Mutating a nanobody against CrdC

The target was the bacterial protein CrdC.

Target sequence: MEPPGHVRGMLLCHAGPHRLAFHAHEVASIASPSGHAAASARRAFHETEGSARVLVSASGGAVGVDALEIDAEPHRVLPAPPVTVRASGGSLQGFVMARGALWPLVGLADFERFLRGHPGEGA

Starting nanobody sequence: QVQLVESGGGLVQAGGSLRLSCAASGFTGSIKNMNWFRRAPGKEREFVAAISLRYGIKFYTDSVQGRFTISRDHAKNTVSLQMNSLRPEDTAVYYCAANESRRIDSADYWGQGTRVTVSA

The predicted pose of the binder on its target:
């Protein structure tokens, strides 16, 4: 049994130069951007939109990302400051140290809803 | 020297099933995940499925989710793809792939491919 406050199985993703992590179990499938109308995770960081892959949740929500890797090891989830959780619309669940870097861990469905509510600066 | 050998391809009617296998040799301790890709005639190679070798975490492309199952045999370092409810659009050369990195949508090593033809 995993200790409380840990995650096992993440997709480590990039949105431009920015890092994001999602729970592997929240991803029902991975799709081509040409097959899905999905907001790019880059939008959350005010980057120009674009995606190499789309992560699809069980509820059908979809988020575009640039790159993805599996991290199958258990990791401790570090708490996030409340102000940062609020700025993410509640999608931020904490941070994970992996591969010598800090990765914000976000809920896929919550993050997709956040992106829909924030259509990008130049729109 | 890493070698990946696919088997199990063939001709099958729509609605049928096939099971592909991939035997991996020459590296076992350094490979993090194994994958299946496919290339349909006139198209680029696309991701189909991936499995993390240590914990068995699996991913699929959306067009095969619920129909294909990737699995592994720890003892033999082999990976299989069970393909059910096959459709003509599944016709492709299927490639086994492996990564020393944790990437699942690309690969460090490729097999030669095994042809799957699904007739209407």
């Amino acid at each position: 049994m995993e200790p409380p406050g840990h995650v096992r199985g993440m997709l480590l993703c990039h949105a431009g130069p920015h890092r994001l992590a999602f729970h592997a179990h929240e991803v029902a499938s991975i799709a081509s951007p040409s097959g899905h109308a999905a907001a790019s995770a880059r939008r959350a960081f005010h980057e120009t939109e674009g995606s190499a892959r789309v992560l699809v949740s069980a509820s059908g929500g979809a988020v575009g990302v640039d790159a993805l890797e599996i991290d199958a090891e258990p990791h401790r989830v570090l708490p996030a400051p409340p102000v940062t959780v609020r700025a993410s619309g509640g999608s931020l669940q904490g941070f994970v140290m992996a591969r010598g870097a800090l990765w914000p861990l976000v809920g896929l469905a919550d993050f997709e809803r956040f992106l829909r509510g924030h259509p990008g600066e130049g729109a | 020297q890493v070698q990946l050998v696919e088997s199990g391809g063939g001709l099958v009617q729509a609605g049928g099933s096939l099971r592909l296998s991939c035997a991996a040799s020459g590296f076992t301790g350094s490979i993090k995940n194994m994958n299946w890709f496919r290339r349909a005639p006139g198209k680029e190679r696309e991701f189909v499925a991936a499995i993390s070798l240590r914990y068995g975490i699996k991913f699929y492309t959306d067009s095969v989710q619920g129909r294909f199952t990737i699995s592994r045999d720890h003892a033999k370092n082999t990976v299989s793809l069970q393909m059910n409810s096959l459709r003509p659009e599944d016709t492709a050369v299927y490639y086994c792939a492996a990564n020393e990195s944790r990437r699942i949508d690309s690969a460090d090593y490729w097999g030669q491919g095994t042809r799957v033809t699904v007739s209407a």

All structures and effects on binding described here were computed, and none was measured.

The first design combined S52L and Y55E in the binder's CDR2, and the pair was a large predicted loss for binding. S52 had rested against target I70, while Y55 had lain against target R8, A72, E73 and P74 and hydrogen bonded to E73. The mutant could not be placed reliably on the target. Leucine may have crowded a site suited to a small residue, but this design could not separate the two mutations. The starting sequence remained the running best.

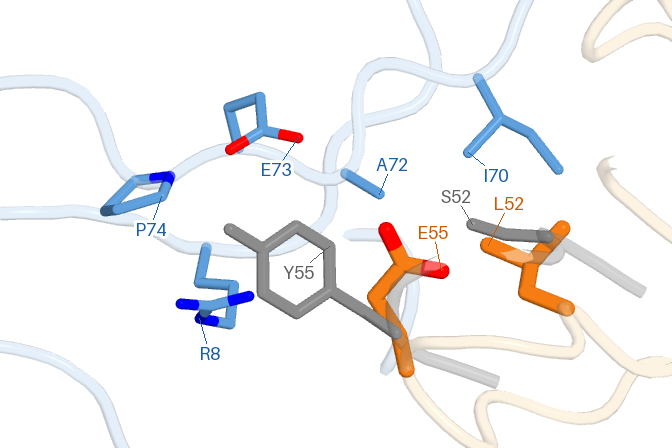
Binder mutations S52L and Y55E near target R8, I70, A72, E73 and P74, with old side chains gray, new ones orange and target residues blue. Throughout, dashed lines are the polar contacts of just the one model drawn; the text follows the consensus of the predictions, so the two can differ.

For this binder, F59Y in CDR2 was predicted to hinder binding severely. F59 had sat in a nonpolar patch formed by target L11, A24, V27, I30 and I70. Tyrosine adds only a hydroxyl, yet no dependable complex emerged, and the mutation was dropped. A plausible reason was the cost of burying a polar group among hydrocarbon side chains.

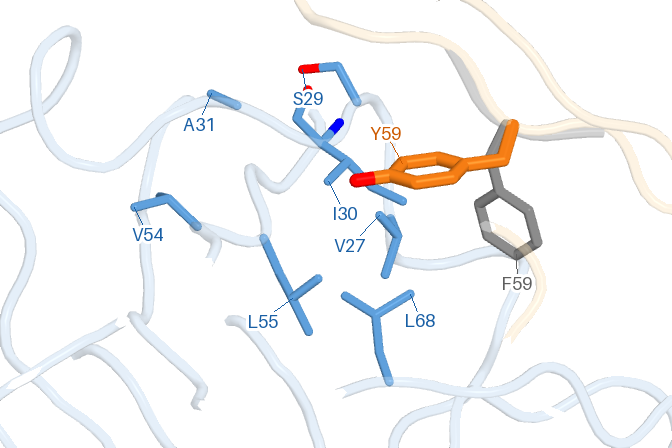
F59Y, laid onto the earlier design's pose, with target residues including V27, S29, I30 and A31.

Next came S52L with R102G in CDR3, and predicted binding worsened. R102 had touched target E69, I70 and R99, making a backbone hydrogen bond with I70 but also bringing its positive charge near that of R99. The mutant's position was too uncertain for its contacts to show which change was responsible, and the running best stood.

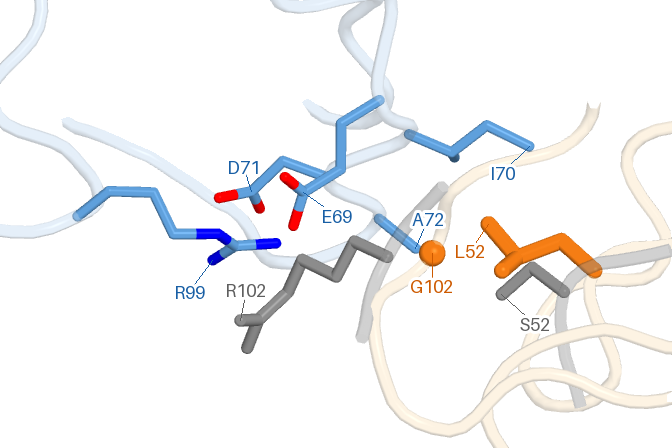
S52L and R102G with target E69, I70, D71, A72 and R99.

The prediction for I104D with D105T, both in CDR3, was greatly impaired binding. I104 had made nonpolar contacts with target L68 and I70, and D105 had formed a salt bridge with target R53. No trustworthy structure resulted. The pair put a charge at a hydrophobic position and removed one that had a partner, so either change could have been costly. Neither was kept.

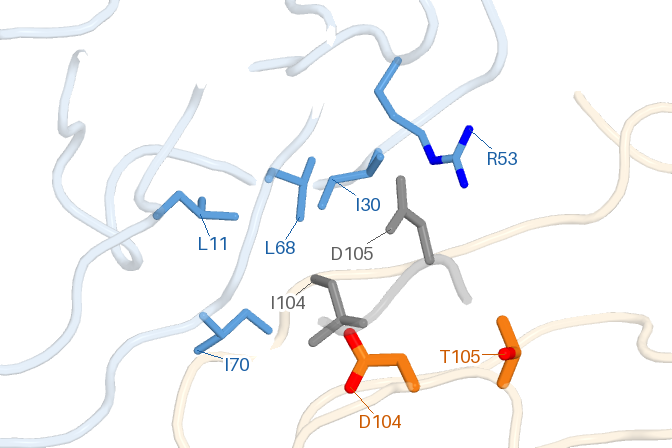
I104D and D105T with target L11, I30, R53, L68 and I70.

I57L in CDR2, together with R102G, was a large predicted gain for binding. I57 had touched only target A72, whereas L57 also reached G9. G102 gave up the arginine's packing but kept the backbone hydrogen bond with target I70, which needs no side chain. Elsewhere, binder F59 lost contact with target V27. The gain may have come from a better fit of leucine, from relief of the repulsion with target R99, or from both. This design became the running best.

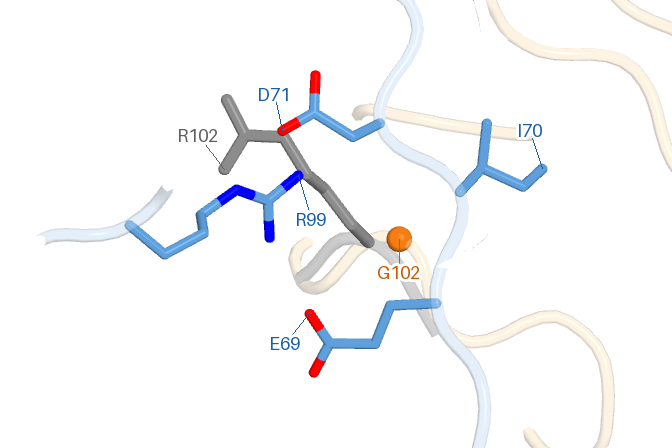
R102G with target E69, I70, D71 and R99.

In this new background, R54H in CDR2 with R103P in CDR3 was computed to hinder binding badly. R54 had formed a salt bridge with target E73, while H54 lay against A72 instead. R103 had leaned on target E69, while P103 only grazed L68 and E69. The whole binder shifted: its Y55 left target R8, E73 and P74 for A24 and I70, and its L57 picked up target V27. The lost charge pair and proline's constraint on the loop were both possible causes. The design was set aside.

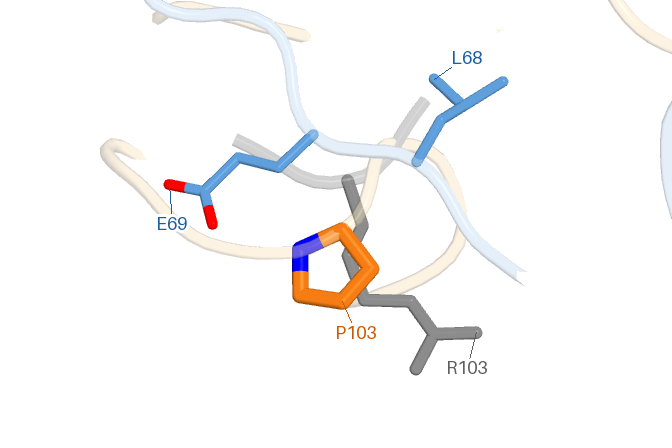
R103P with target L68 and E69.

When R103L was made alone, modelled binding worsened. Leucine lay against target E69 just as arginine had, so packing did not explain the result. A positive side chain may suit that acidic neighbour better, even without a salt bridge. R103 stayed.

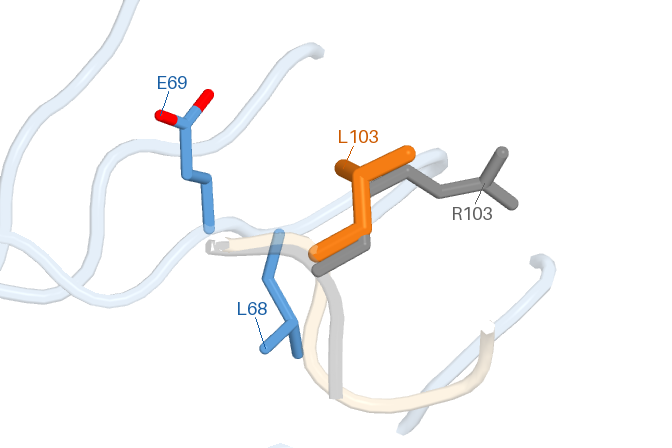
R103L with target L68 and E69.

For the reversion L57I combined with I104R, the calculation gave sharply impaired binding. In the running best, L57 touched target G9 and A72, and I104 sat among target I30, L68 and I70. The mutant found no convincing placement. Since the starting design had docked with isoleucine at 57, the long, charged arginine at a nonpolar site was the likelier cause, though it was not tested alone. Both mutations were discarded.

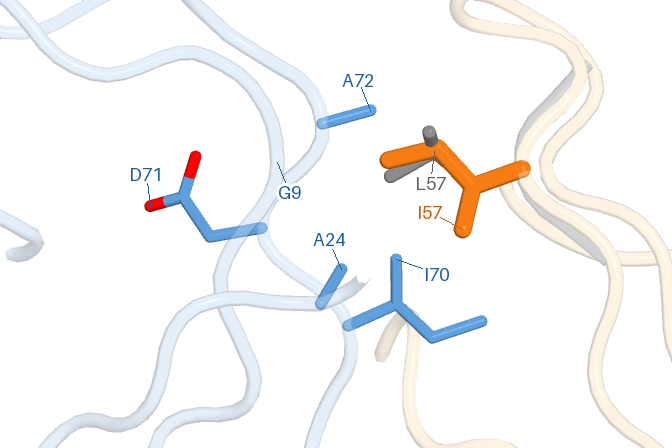
L57I, laid onto the earlier design's pose, with target G9, A24, I70, D71 and A72.

K32I in CDR1 with S52M was a heavy loss for predicted binding. K32 had placed a like charge near target R99, and I32 removed that charge and touched target I70. S52 had only brushed target I70 and A72, while M52 pressed against both. These looked like local gains, but binder Y55 lost target E73 and P74, and binder L57 lost target G9. Added bulk near I70 may have pushed the rest of CDR2 out of place. The running best was unchanged.

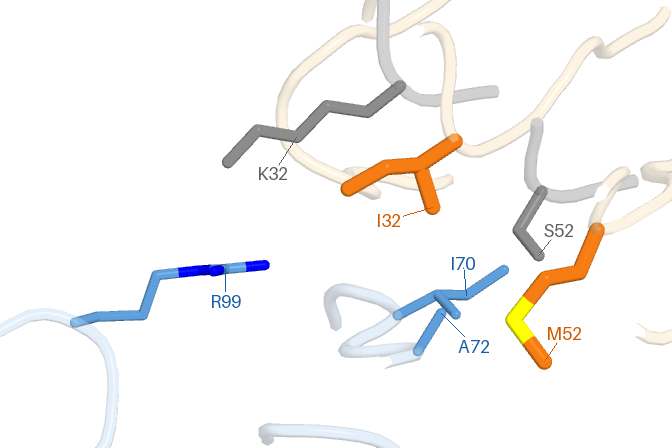
K32I and S52M with target I70, A72 and R99.

At the same positions, K32E with S52K was expected to hinder binding severely. Glutamate could in principle have attracted target R99, but lysine brought length and charge to the spot where serine had skimmed target I70 and A72. No reliable complex was obtained, and the pair was dropped. Every design that enlarged residue 52 had fared worse, which suggested limited room there, although each had carried a second mutation.

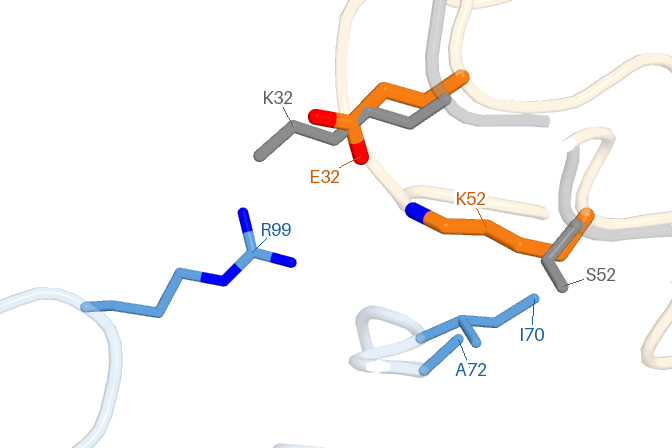
K32E and S52K with target I70, A72 and R99.

Y55E was then examined on its own, and predicted binding improved. Tyrosine had spread across target R8, A72, E73 and P74. Glutamate kept the contact with A72 and formed a salt bridge with R8, while binder R54 settled against target A72 and E73. Two adjacent binder residues now each faced an opposite charge, which probably outweighed the loss of the ring. The same mutation had been part of a large loss in the first design, so S52L or the different background had evidently masked its value. Y55E joined I57L and R102G in the running best.

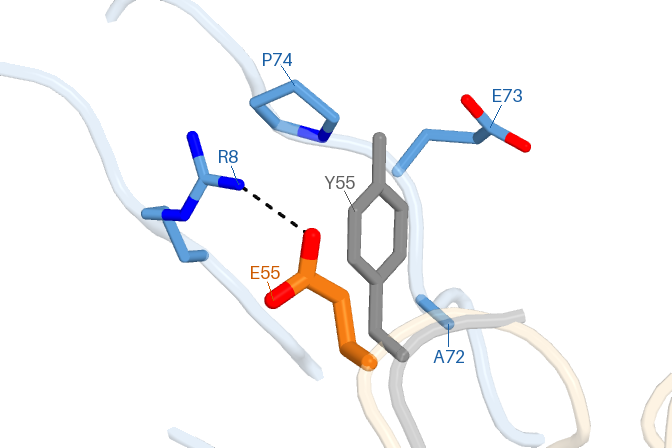
Y55E with target R8, A72, E73 and P74.

The computed result for R54K with I104L was essentially unaltered binding. K54 lost the contact with target A72 but kept the salt bridge with E73. L104 lost target I30 but still lay against L68 and I70. Each mutation preserved the chemistry of its site, one positive and the other aliphatic, which was probably why the pair was tolerated. With no clear gain, it was not carried forward.

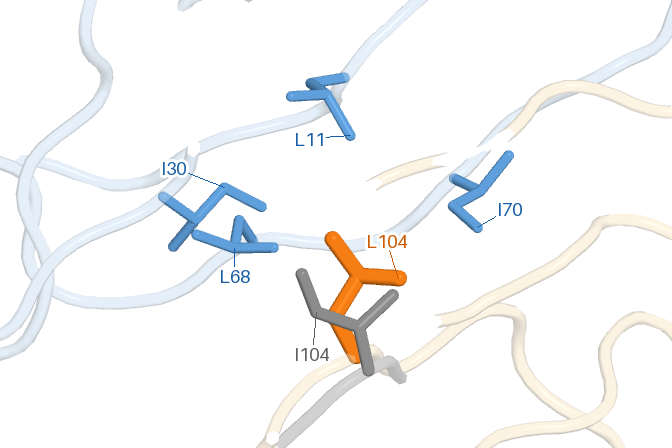
I104L with target L11, I30, L68 and I70.

F59E with D105W was a large loss for modelled binding. F59 had nestled among target L11, A24, I30 and I70, and D105 had paired with target R53. The mutant could not be positioned with confidence. A carboxylate would be expected to suit the nonpolar patch poorly, and tryptophan could not supply the salt bridge, but the share of each was unknown. Neither was retained.

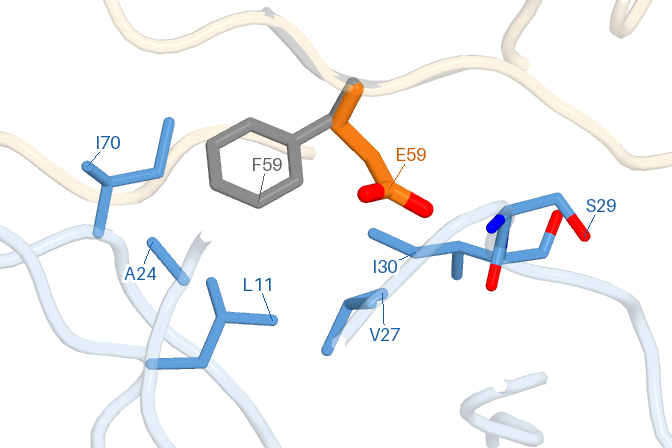
F59E, laid onto the earlier design's pose, with target L11, A24, V27, S29, I30 and I70.

For this binder, R54L with F59V was roughly neutral for predicted binding. L54 still touched target A72 and E73, although the salt bridge was gone. V59 kept target I30 and I70 but no longer reached L11 or A24, and binder I104 lost its contact with target I30. This suggested that nonpolar character mattered more than an aromatic ring at 59, and that the charge at 54 was dispensable, though one mutation might have offset the other. The running best stood.

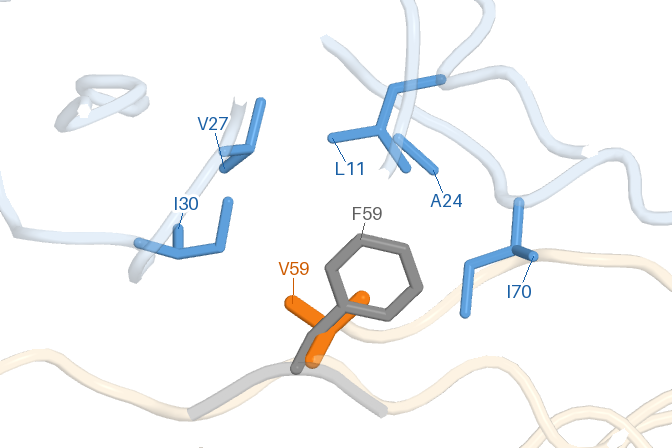
F59V with target L11, A24, V27, I30 and I70.

With the single mutation I104Y, computed binding worsened greatly. Tyrosine kept isoleucine's contacts with target I30, L68 and I70, and it also reached target R53 and hydrogen bonded to it. However, binder T61 lost its hydrogen bond to the backbone of target I30, and binder R54 lost contact with target A72. The larger ring seemed to have gained its local contacts at the expense of the wider fit, and I104 was kept.

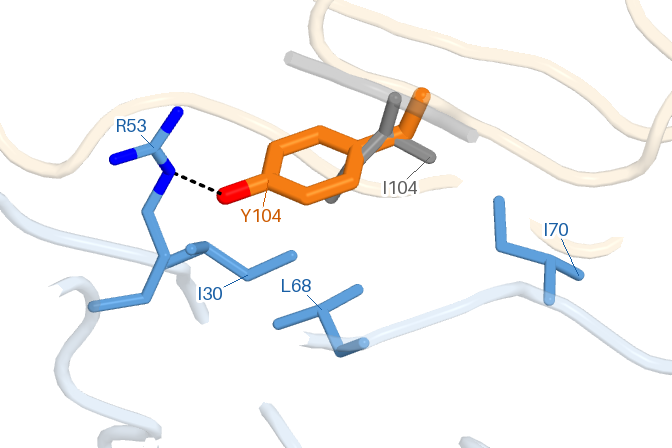
I104Y with target I30, R53, L68 and I70.

The best design overall carried Y55E, I57L and R102G. Its predicted binding was far better than that of the start, and its interface was modelled with moderate confidence.

Final nanobody sequence: QVQLVESGGGLVQAGGSLRLSCAASGFTGSIKNMNWFRRAPGKEREFVAAISLREGLKFYTDSVQGRFTISRDHAKNTVSLQMNSLRPEDTAVYYCAANESGRIDSADYWGQGTRVTVSA

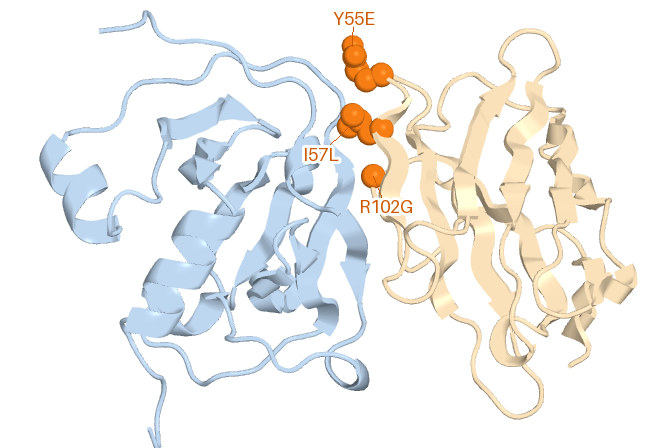
The whole final complex, with the target pale blue, the binder pale orange and the side chains changed by Y55E, I57L and R102G as orange spheres.

Taken together, the predictions favored a binder that covered the target's nonpolar surface around I30 and I70 with hydrophobic side chains at positions 59 and 104. Phenylalanine and isoleucine served there, and valine at 59 and leucine at 104 were each tolerated in a double mutant. Backbone hydrogen bonds accompanied this core, from binder framework residues Y60, T61 and D62 to target I30, and from binder residue 102 to target I70. Glycine at 102, which put no charge near target R99, was favored jointly with leucine at 57.

Around the core, the predictions favored complementary charges: binder E55 with target R8, binder D105 with target R53, and binder R103 beside target E69. Binder R54 paired with target E73, although designs with lysine or leucine there did about as well. The changes to avoid were polar or charged groups at 59, tyrosine or a charge at 104, replacement of R103 and, on the evidence of double mutants only, larger side chains at 52 and loss of the acid at 105. New contacts at a mutated residue did not improve predicted binding when the surrounding interface loosened to make room for them.